Engineer: The target is AlpA, a phage transcriptional regulator from Burkholderiaceae, and the binder is a nanobody, each chain numbered sequentially.
Target sequence: MANKSTPTEARLVLPQDGVSRFTQIAAFLPFSRETWRKLVRDGKAPQPIRIGDRCTVWKNADIHAWLASPNTYQVN
Starting nanobody: QVKLEESGGGLVQAGGSLRLSCAASERPENIIYMAWFRQAPGAEREFVAVIFILFGTTYYADSVKGRFTISRDNAKVTVYLQMNNLKREDTAVYFCAVLRIVRGGSDLVLELYWGQGTQVTVSS

Predicted structure:
Amino acid sequence: MANKSTPTEARLVLPQDGVSRFTQIAAFLPFSRETWRKLVRDGKAPQPIRIGDRCTVWKNADIHAWLASPNTYQVN
Amino acid sequence: QVKLEESGGGLVQAGGSLRLSCAASERPENIIYMAWFRQAPGAEREFVAVIFILFGTTYYADSVKGRFTISRDNAKVTVYLQMNNLKREDTAVYFCAVLRIVRGGSDLVLELYWGQGTQVTVSS
């Protein structure tokens, strides 16, 4: 049986350089993967980078920019 | 250290309304978003609504769209969840969460804080 704690706080670190998979950025997002995918599809969140046929990542710099201004984010 | 105080829960009949409040002890410029989650007995905690502080961008879970509205009062760093047309399945403990940015250093450092929760019970 796994013990679940109910933390009152957590510290989350996203490096400014490099890339992250969705599971790494999910800690910063309040909503589901489905909502994130919709935002990406609609150009309202950073576009991913495919590495091979099984690896999808996002640039950390783009995630930082998105967190700062989600409703004004535009894909370049 | 951020303190969160939720209030406004209670017992309400189906079809009724409640307004939850969450007050954060943090400056608005240090907050990325504030959000509401809920957890029914025996279930995993689920997302309800979020407001991103800088521009007021909001997102809602599909199950509450059109019935719930998240808003804020910038002067007090307080968020509200207006819950209308309540249903029995809305019964849960509602938690406030805040994601703040920790300034300094080269990396983006964020802290996620949770409130203690406030019970909402919807009766028929």
Each effect we discuss is read from an interface score given by a structure prediction model, so structures and outcomes alike are computed, not measured.
The first mutant carries Y33→F in CDR1, Y59→Q in CDR2, and D107→N and L112→M in CDR3. How does it compare with the starting design?

Analyst: Predicted affinity is far lower, so the starting design stays the current lead. There, Y33 packs on target P30, Y59 on F31 and L39, and D107 on V13 and P15, while L112 pairs backbone to backbone with A10. The mutant has no reliable modelled placement, so its new contacts can't be read. One inference is that Q59 gives up an aromatic ring where the target is greasy, but four mutations changed together.

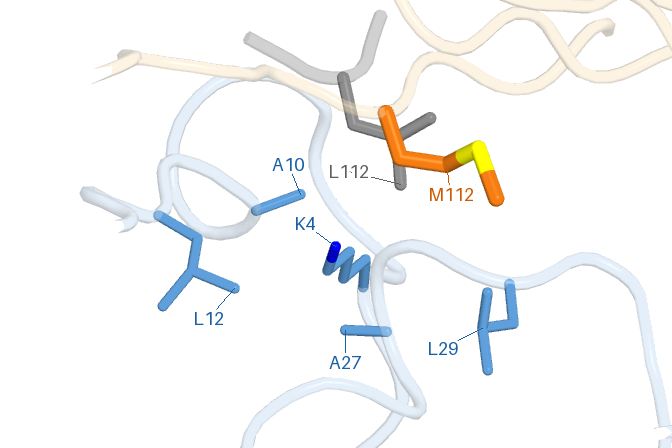
Close-up of L112→M near target residues K4, A10, L12, A27 and L29, with the old side chain gray, the new one orange and the target blue. Here and below, any dashes link polar atoms that lie close in one sampled model; a bond that most other predictions lack is treated as absent in the text.

Engineer: Next, I32→L in CDR1 with E111→Y in CDR3, on the same lead?

Analyst: Predicted binding is essentially unchanged, and the lead stays. L32 packs on target L67 just as I32 does. E111 forms a salt bridge with R11; Y111 replaces it with a hydrogen bond and still packs on R11. Tyrosine probably makes up for the lost charge by offering both a ring and a hydroxyl. Elsewhere, T57 loses its contacts with N71.

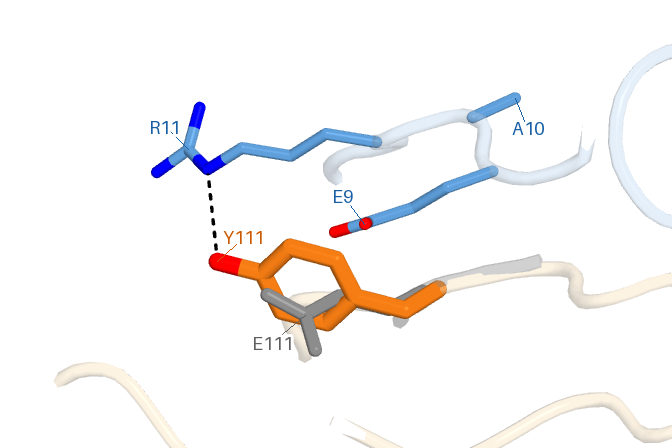
Close-up of E111→Y beside target residues E9, A10 and R11.

Engineer: What about F55→V and Y59→L in CDR2, plus D107→E and L108→F in CDR3?

Analyst: The modelled interaction gets weaker, and the lead is kept. In the lead, F55 packs on target S69, and L108 pairs with the L14 backbone while packing on L14 and H64. The model finds no dependable pose for the mutant, so the contacts cannot show which change hurts. L59 is greasy but, like Q59, lacks a ring, which may matter against F31.

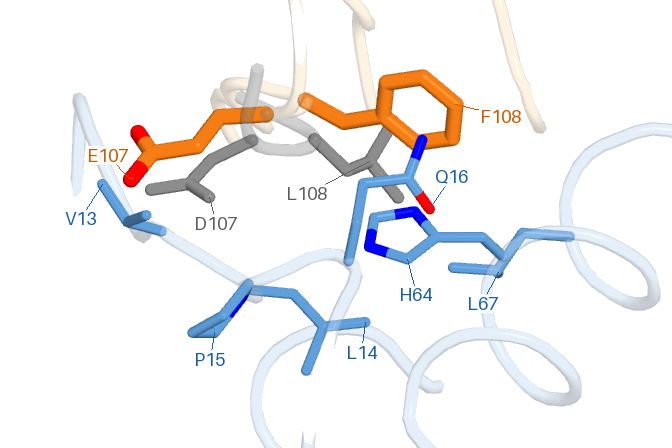
Close-up of L108→F and D107→E near target residues V13, L14, P15, Q16, H64 and L67.

Engineer: Now I32→L and E111→Y return, joined by L110→A and Y113→L, both in CDR3.

Analyst: This mutant is superior by the score and becomes the current lead. A110 keeps the backbone pairing with target L12 and still packs on F28. Y111 packs on E9 and R11 and hydrogen-bonds to R11. L113 loses Y113's hydrogen bond to E9 but still packs there, and R100 gains a salt bridge with E9. Since I32→L and E111→Y alone changed little, the gain seems to depend on adding L110→A and Y113→L, though not on either one provably.

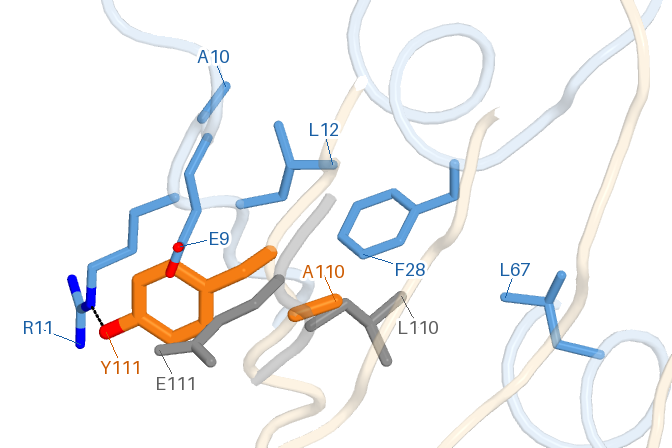
Close-up of L110→A and E111→Y near target residues E9, A10, R11, L12, F28 and L67.

Engineer: On that lead, try A35→W in CDR1, F55→D in CDR2, and A110→Y and Y111→Q in CDR3.

Analyst: Computed binding goes down, so the lead holds. W35 packs on target P30, D55 reaches N71, and Y110 adds H64 and L67 to its contact with F28. Q111, however, swaps the R11 contacts for a hydrogen bond to E9, and F37 comes off P30. The contacts gained at least match those lost, so they don't explain the drop.

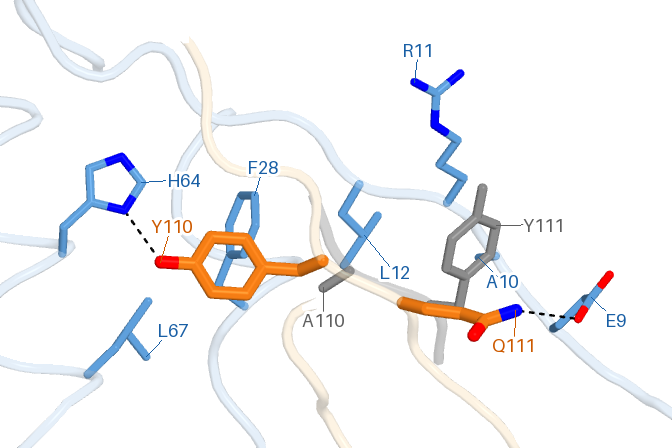
Close-up of A110→Y and Y111→Q near target residues E9, A10, R11, L12, F28, H64 and L67.

Engineer: And V50→L in CDR2, with R100→G, D107→E and V109→A in CDR3?

Analyst: Predicted affinity is much lower, and the lead remains. In it, V50 packs on target P30, R100 has its salt bridge with E9, and D107 packs on P15 and hydrogen-bonds to the Q16 backbone. V109 makes only slight contact with R11, L12 and V13. No trustworthy pose emerges for the mutant, so the cause stays open. G100 certainly cannot keep the salt bridge, having no side chain.

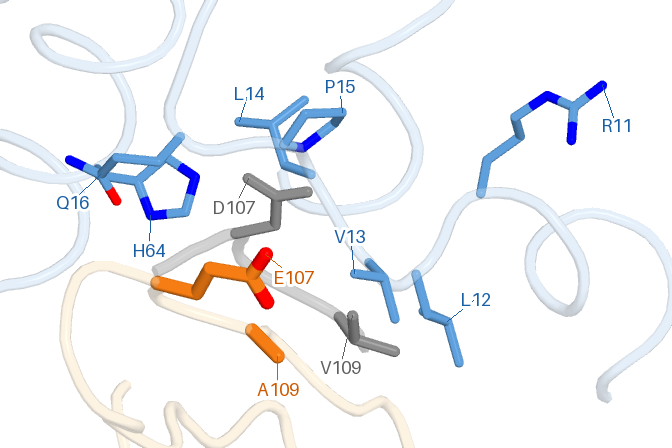
Close-up of D107→E and V109→A near target residues R11, L12, V13, L14, P15, Q16 and H64.

Engineer: Then two CDR3 mutations, L99→I and L112→R.

Analyst: The modelled interaction gets far weaker, leaving the lead in place. L99 packs on target F28, and I99 has no steady contact at all. R112 keeps the backbone pairing with A10, packs on L12 and hydrogen-bonds to the A27 backbone. Losing the greasy contact with F28 is a plausible cause, but the two changes aren't separated.

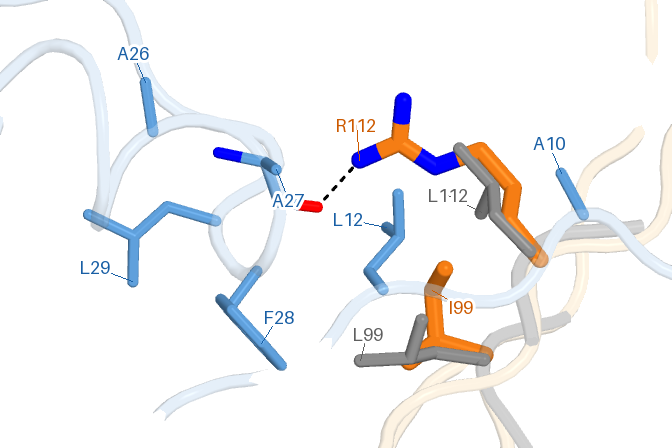
Close-up of L112→R and L99→I near target residues A10, L12, A26, A27, F28 and L29.

Engineer: How does F52→L in CDR2 fare alongside D107→W in CDR3?

Analyst: It is far inferior by the score, and the lead stands. F52 packs on target W66 and P70, while D107 sits against P15 and bonds to the Q16 backbone. The mutant's pose is too uncertain to interpret. Tryptophan is much larger than aspartate and carries no charge, so it may not fit D107's place.

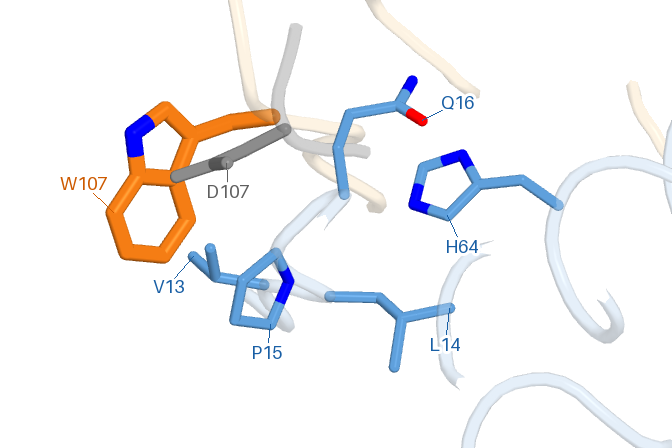
Close-up of D107→W near target residues V13, L14, P15, Q16 and H64.

Engineer: What do Y33→R, L99→M, D107→E and Y111→R do together?

Analyst: Predicted binding is greatly reduced, so the lead is unchanged. Y33 packs on target F28 and P30 in the lead, and Y111 both packs on and hydrogen-bonds to R11. The mutant has no clear pose. R111 would bring positive charge towards the positively charged R11, a likely source of repulsion, though three other changes came with it.

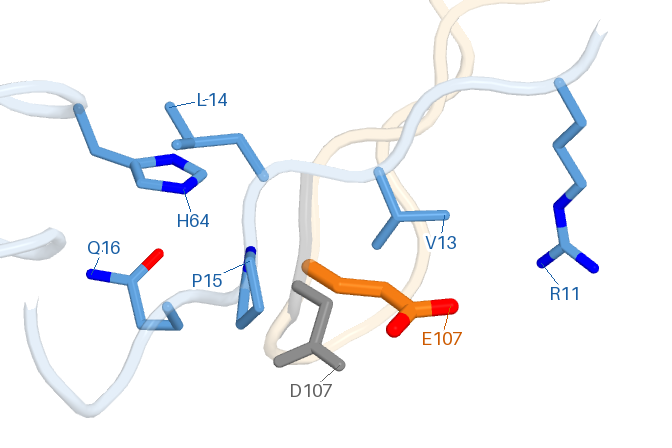
Close-up of D107→E near target residues R11, V13, L14, P15, Q16 and H64.

Engineer: Next, L54→G in CDR2 and I101→R in CDR3.

Analyst: Computed binding goes up, and this mutant is the new current lead. Neither position has a steady target contact before or after. The only recorded difference is that L108 now packs on target H64 as well, which is too little to explain the gain.

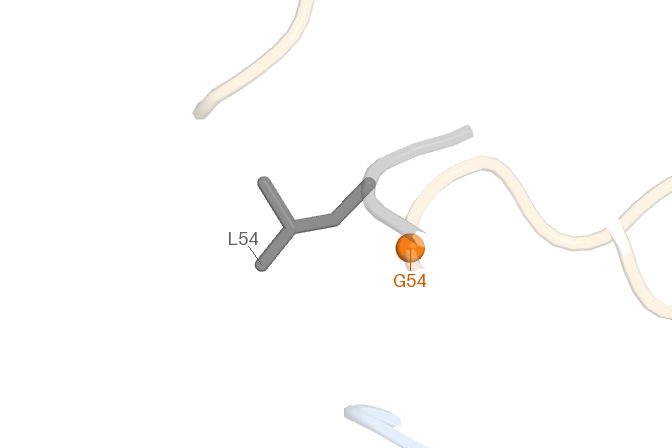
Close-up of L54→G, with no target residue near enough to be drawn.

Engineer: With G54 and R101 in place, try F52→L, S106→G, L108→H and Y111→F.

Analyst: The modelled interaction becomes much weaker, and the lead survives. L52 still packs on target W66 and P70, and F111 on E9 and R11, without the hydrogen bond. G106 loses S106's contact with Q16. H108 keeps the backbone pairing with L14 but trades F28 for Q16. Histidine is more polar than leucine, so it may suit F28 less well.

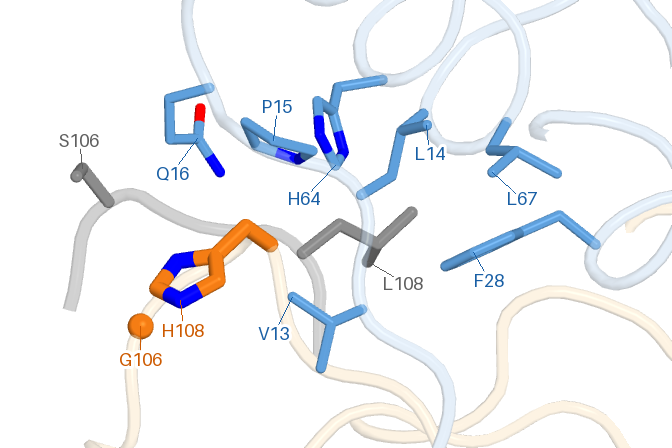
Close-up of L108→H and S106→G near target residues V13, L14, P15, Q16, F28, H64 and L67.

Engineer: And a CDR3 pair, A110→S with Y111→H?

Analyst: This one is inferior by the score, so nothing is carried forward. S110 keeps the backbone pairing with target L12 but no longer packs on F28, perhaps because its hydroxyl is less at home against a greasy ring. H111 exchanges the hydrogen bond to R11 for one to E9, and R100 loses its salt bridge with E9.

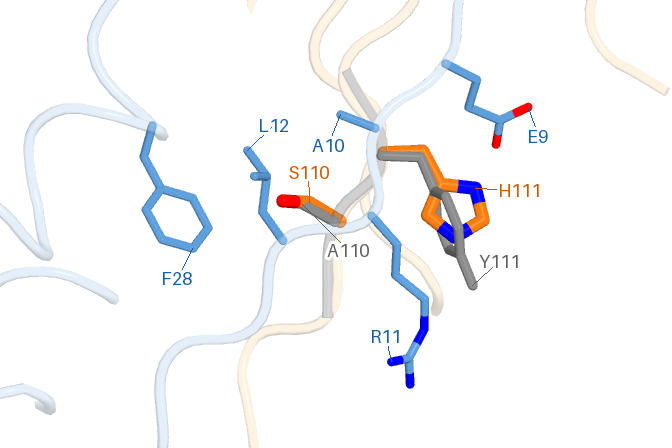
Close-up of Y111→H and A110→S near target residues E9, A10, R11, L12 and F28.

Engineer: What if F55→Y is paired with Y111→F?

Analyst: Predicted affinity is about the same, and the lead is retained. Y55 moves from target T72 to N71. F111 loses the hydrogen bond to R11 and the packing on E9 but still packs on R11. The ring appears to count for more here than the hydroxyl, which also makes Y111→F an unlikely sole cause of the previous large drop it shared.

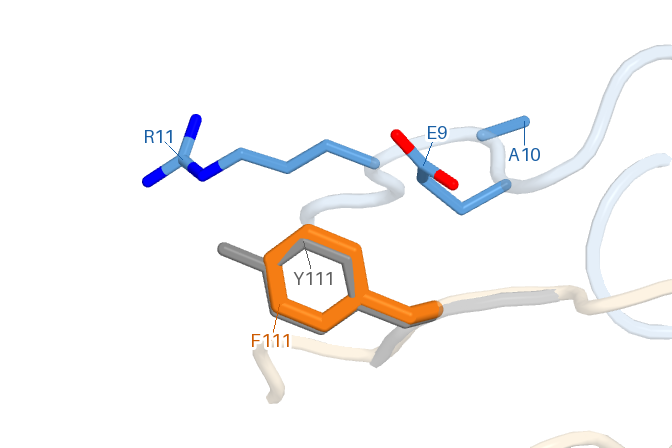
Close-up of Y111→F near target residues E9, A10 and R11.

Engineer: Now Y59→L in CDR2, with V109→Y, Y111→N and L112→R in CDR3.

Analyst: Predicted binding is far worse, and the lead stays. L59 still packs on target F31 and L39, and Y109 packs on V13. N111 gives up R11 for E9 and the A10 backbone. R112 hydrogen-bonds to the backbones of A27 and L29, but the backbone pairing with A10 is gone. A small polar N111 probably can't replace tyrosine's ring on R11.

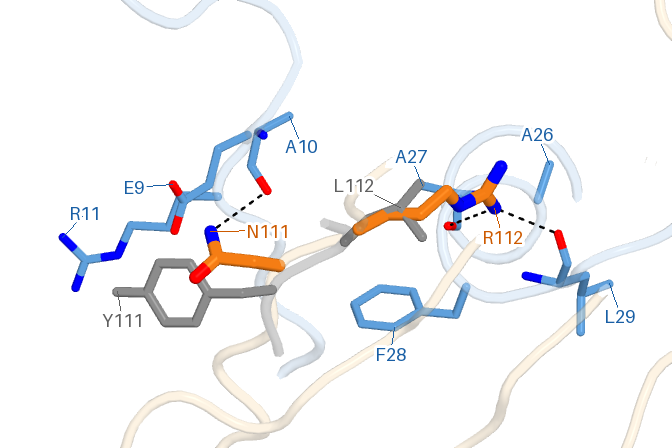
Close-up of L112→R and Y111→N near target residues E9, A10, R11, A26, A27, F28 and L29.

Engineer: How about Y33→W, F52→I, T57→Q and R100→I?

Analyst: Computed binding goes down, and the lead is kept. W33 retains the hydrogen bond to the target's F28 backbone and packs on F28 and P30. I52 holds W66 but leaves P70 for F31. Q57 loses T57's hydrogen bond to N71, and I100, being uncharged, loses the salt bridge with E9. The losses at 57 and 100 may contribute.

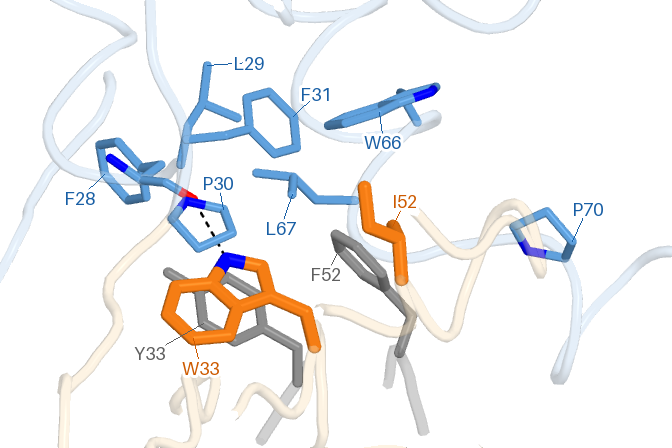
Close-up of Y33→W and F52→I near target residues F28, L29, P30, F31, W66, L67 and P70.

Engineer: Then L32→I, V50→P, F55→G and D107→N.

Analyst: Predicted binding is roughly unchanged, so the lead remains. I32 still packs on target L67 and P50 on P30, while G55 only grazes N71. N107 keeps both the packing on P15 and the hydrogen bond to the Q16 backbone. Asparagine is close to aspartate in size, so the negative charge itself may not be essential.

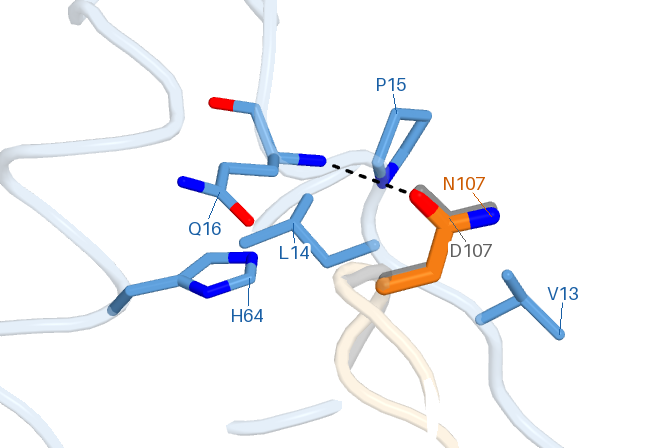
Close-up of D107→N near target residues V13, L14, P15, Q16 and H64.

Engineer: What about two arginines, Y59→R and L99→R?

Analyst: The modelled interaction is drastically weaker, and the lead holds. Y59 packs on target F31 and L39, and L99 on F28. No firm pose is available for the mutant, but placing two positive charges against greasy residues is a likely problem.

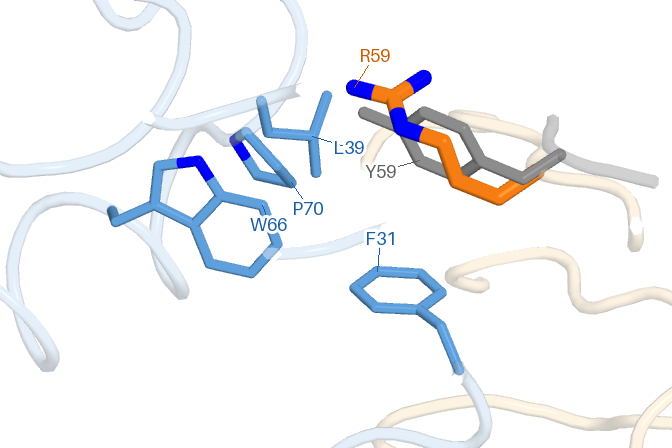
Close-up of Y59→R near target residues F31, L39, W66 and P70.

Engineer: Next, L32→I, F52→L, F55→V and L113→I.

Analyst: Predicted affinity falls a long way, leaving the lead as it was. L52 keeps target P70 but loses W66, and V55 moves from T72 to N71. I32 and I113 make only marginal contacts, and R100 loses its salt bridge with E9. Leucine's lack of a ring may weaken its hold on W66, though the other changes blur the cause.

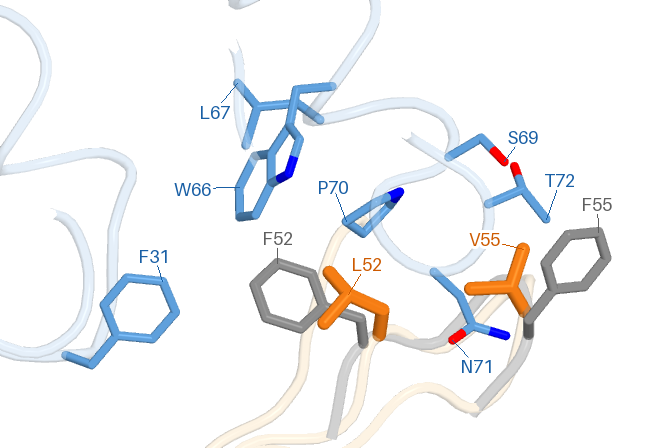
Close-up of F52→L and F55→V near target residues F31, W66, L67, S69, P70, N71 and T72.

Engineer: And F55→G, Y59→F, V109→I and L112→F?

Analyst: This mutant is superior by the score and takes over as the current lead. F59 keeps target F31 and L39 and adds W66 and P70, where a ring without a hydroxyl plausibly suits the greasy surroundings. G55 forms a backbone hydrogen bond to N71, I109 packs on R11 and V13, and F112 trades its backbone pairing with A10 for packing on L12. The R100 salt bridge and Y111's hydrogen bond to R11 both disappear. The four changes share the credit.

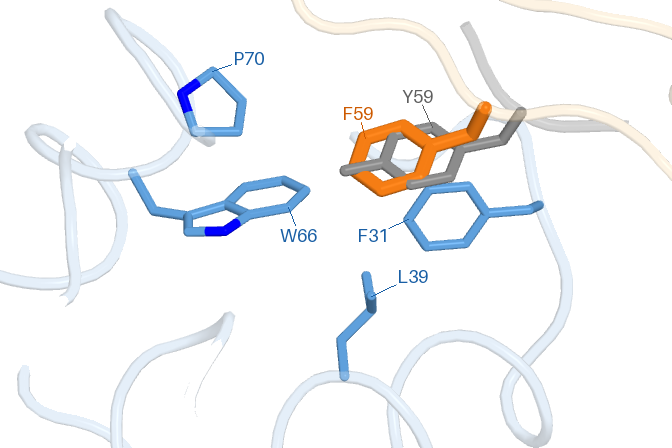
Close-up of Y59→F near target residues F31, L39, W66 and P70.

Engineer: Which design is best overall, and what does this target want from a binder?

Analyst: The best is that last mutant, with computed binding far above the starting design's.
Final nanobody: QVKLEESGGGLVQAGGSLRLSCAASERPENILYMAWFRQAPGAEREFVAVIFIGGGTTFYADSVKGRFTISRDNAKVTVYLQMNNLKREDTAVYFCAVLRRVRGGSDLIAYFLWGQGTQVTVSS

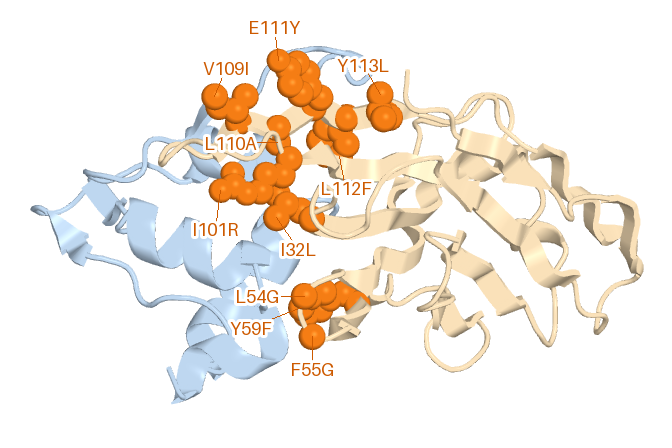
The whole final complex, with the target pale blue, the binder pale orange and the side chains that differ from the start shown as orange spheres.

Analyst: The predictions favor a greasy, largely aromatic surface facing target F28, P30, F31, L39, W66, L67 and P70. Y33, F52, F59 and L99 carry much of it. At 59, phenylalanine appears in a gain, while glutamine, leucine and arginine appear only in losses. Every replacement tried at 52 or 99 also comes with a loss, though never alone. At 32, leucine and isoleucine look interchangeable.

The CDR3 backbone pairs with target L12 and L14 through positions 110 and 108. A small alanine at 110 is favored; serine and tyrosine there accompany losses. At 111, an aromatic ring next to R11 looks best, with tyrosine or phenylalanine tolerated and arginine, glutamine and asparagine best avoided. Aspartate at 107 suits P15 and Q16, and asparagine seems acceptable, while glutamate and tryptophan occur only in weaker mutants. At 112, phenylalanine is in the best design, whereas arginine and methionine come with large drops.

Position 55 needs no large side chain, since glycine is accepted, and the R100 salt bridge with E9 looks dispensable because the best design lacks it. Most of these changes were made in groups, so the lessons are leanings, and whether any of these designs really binds is unknown.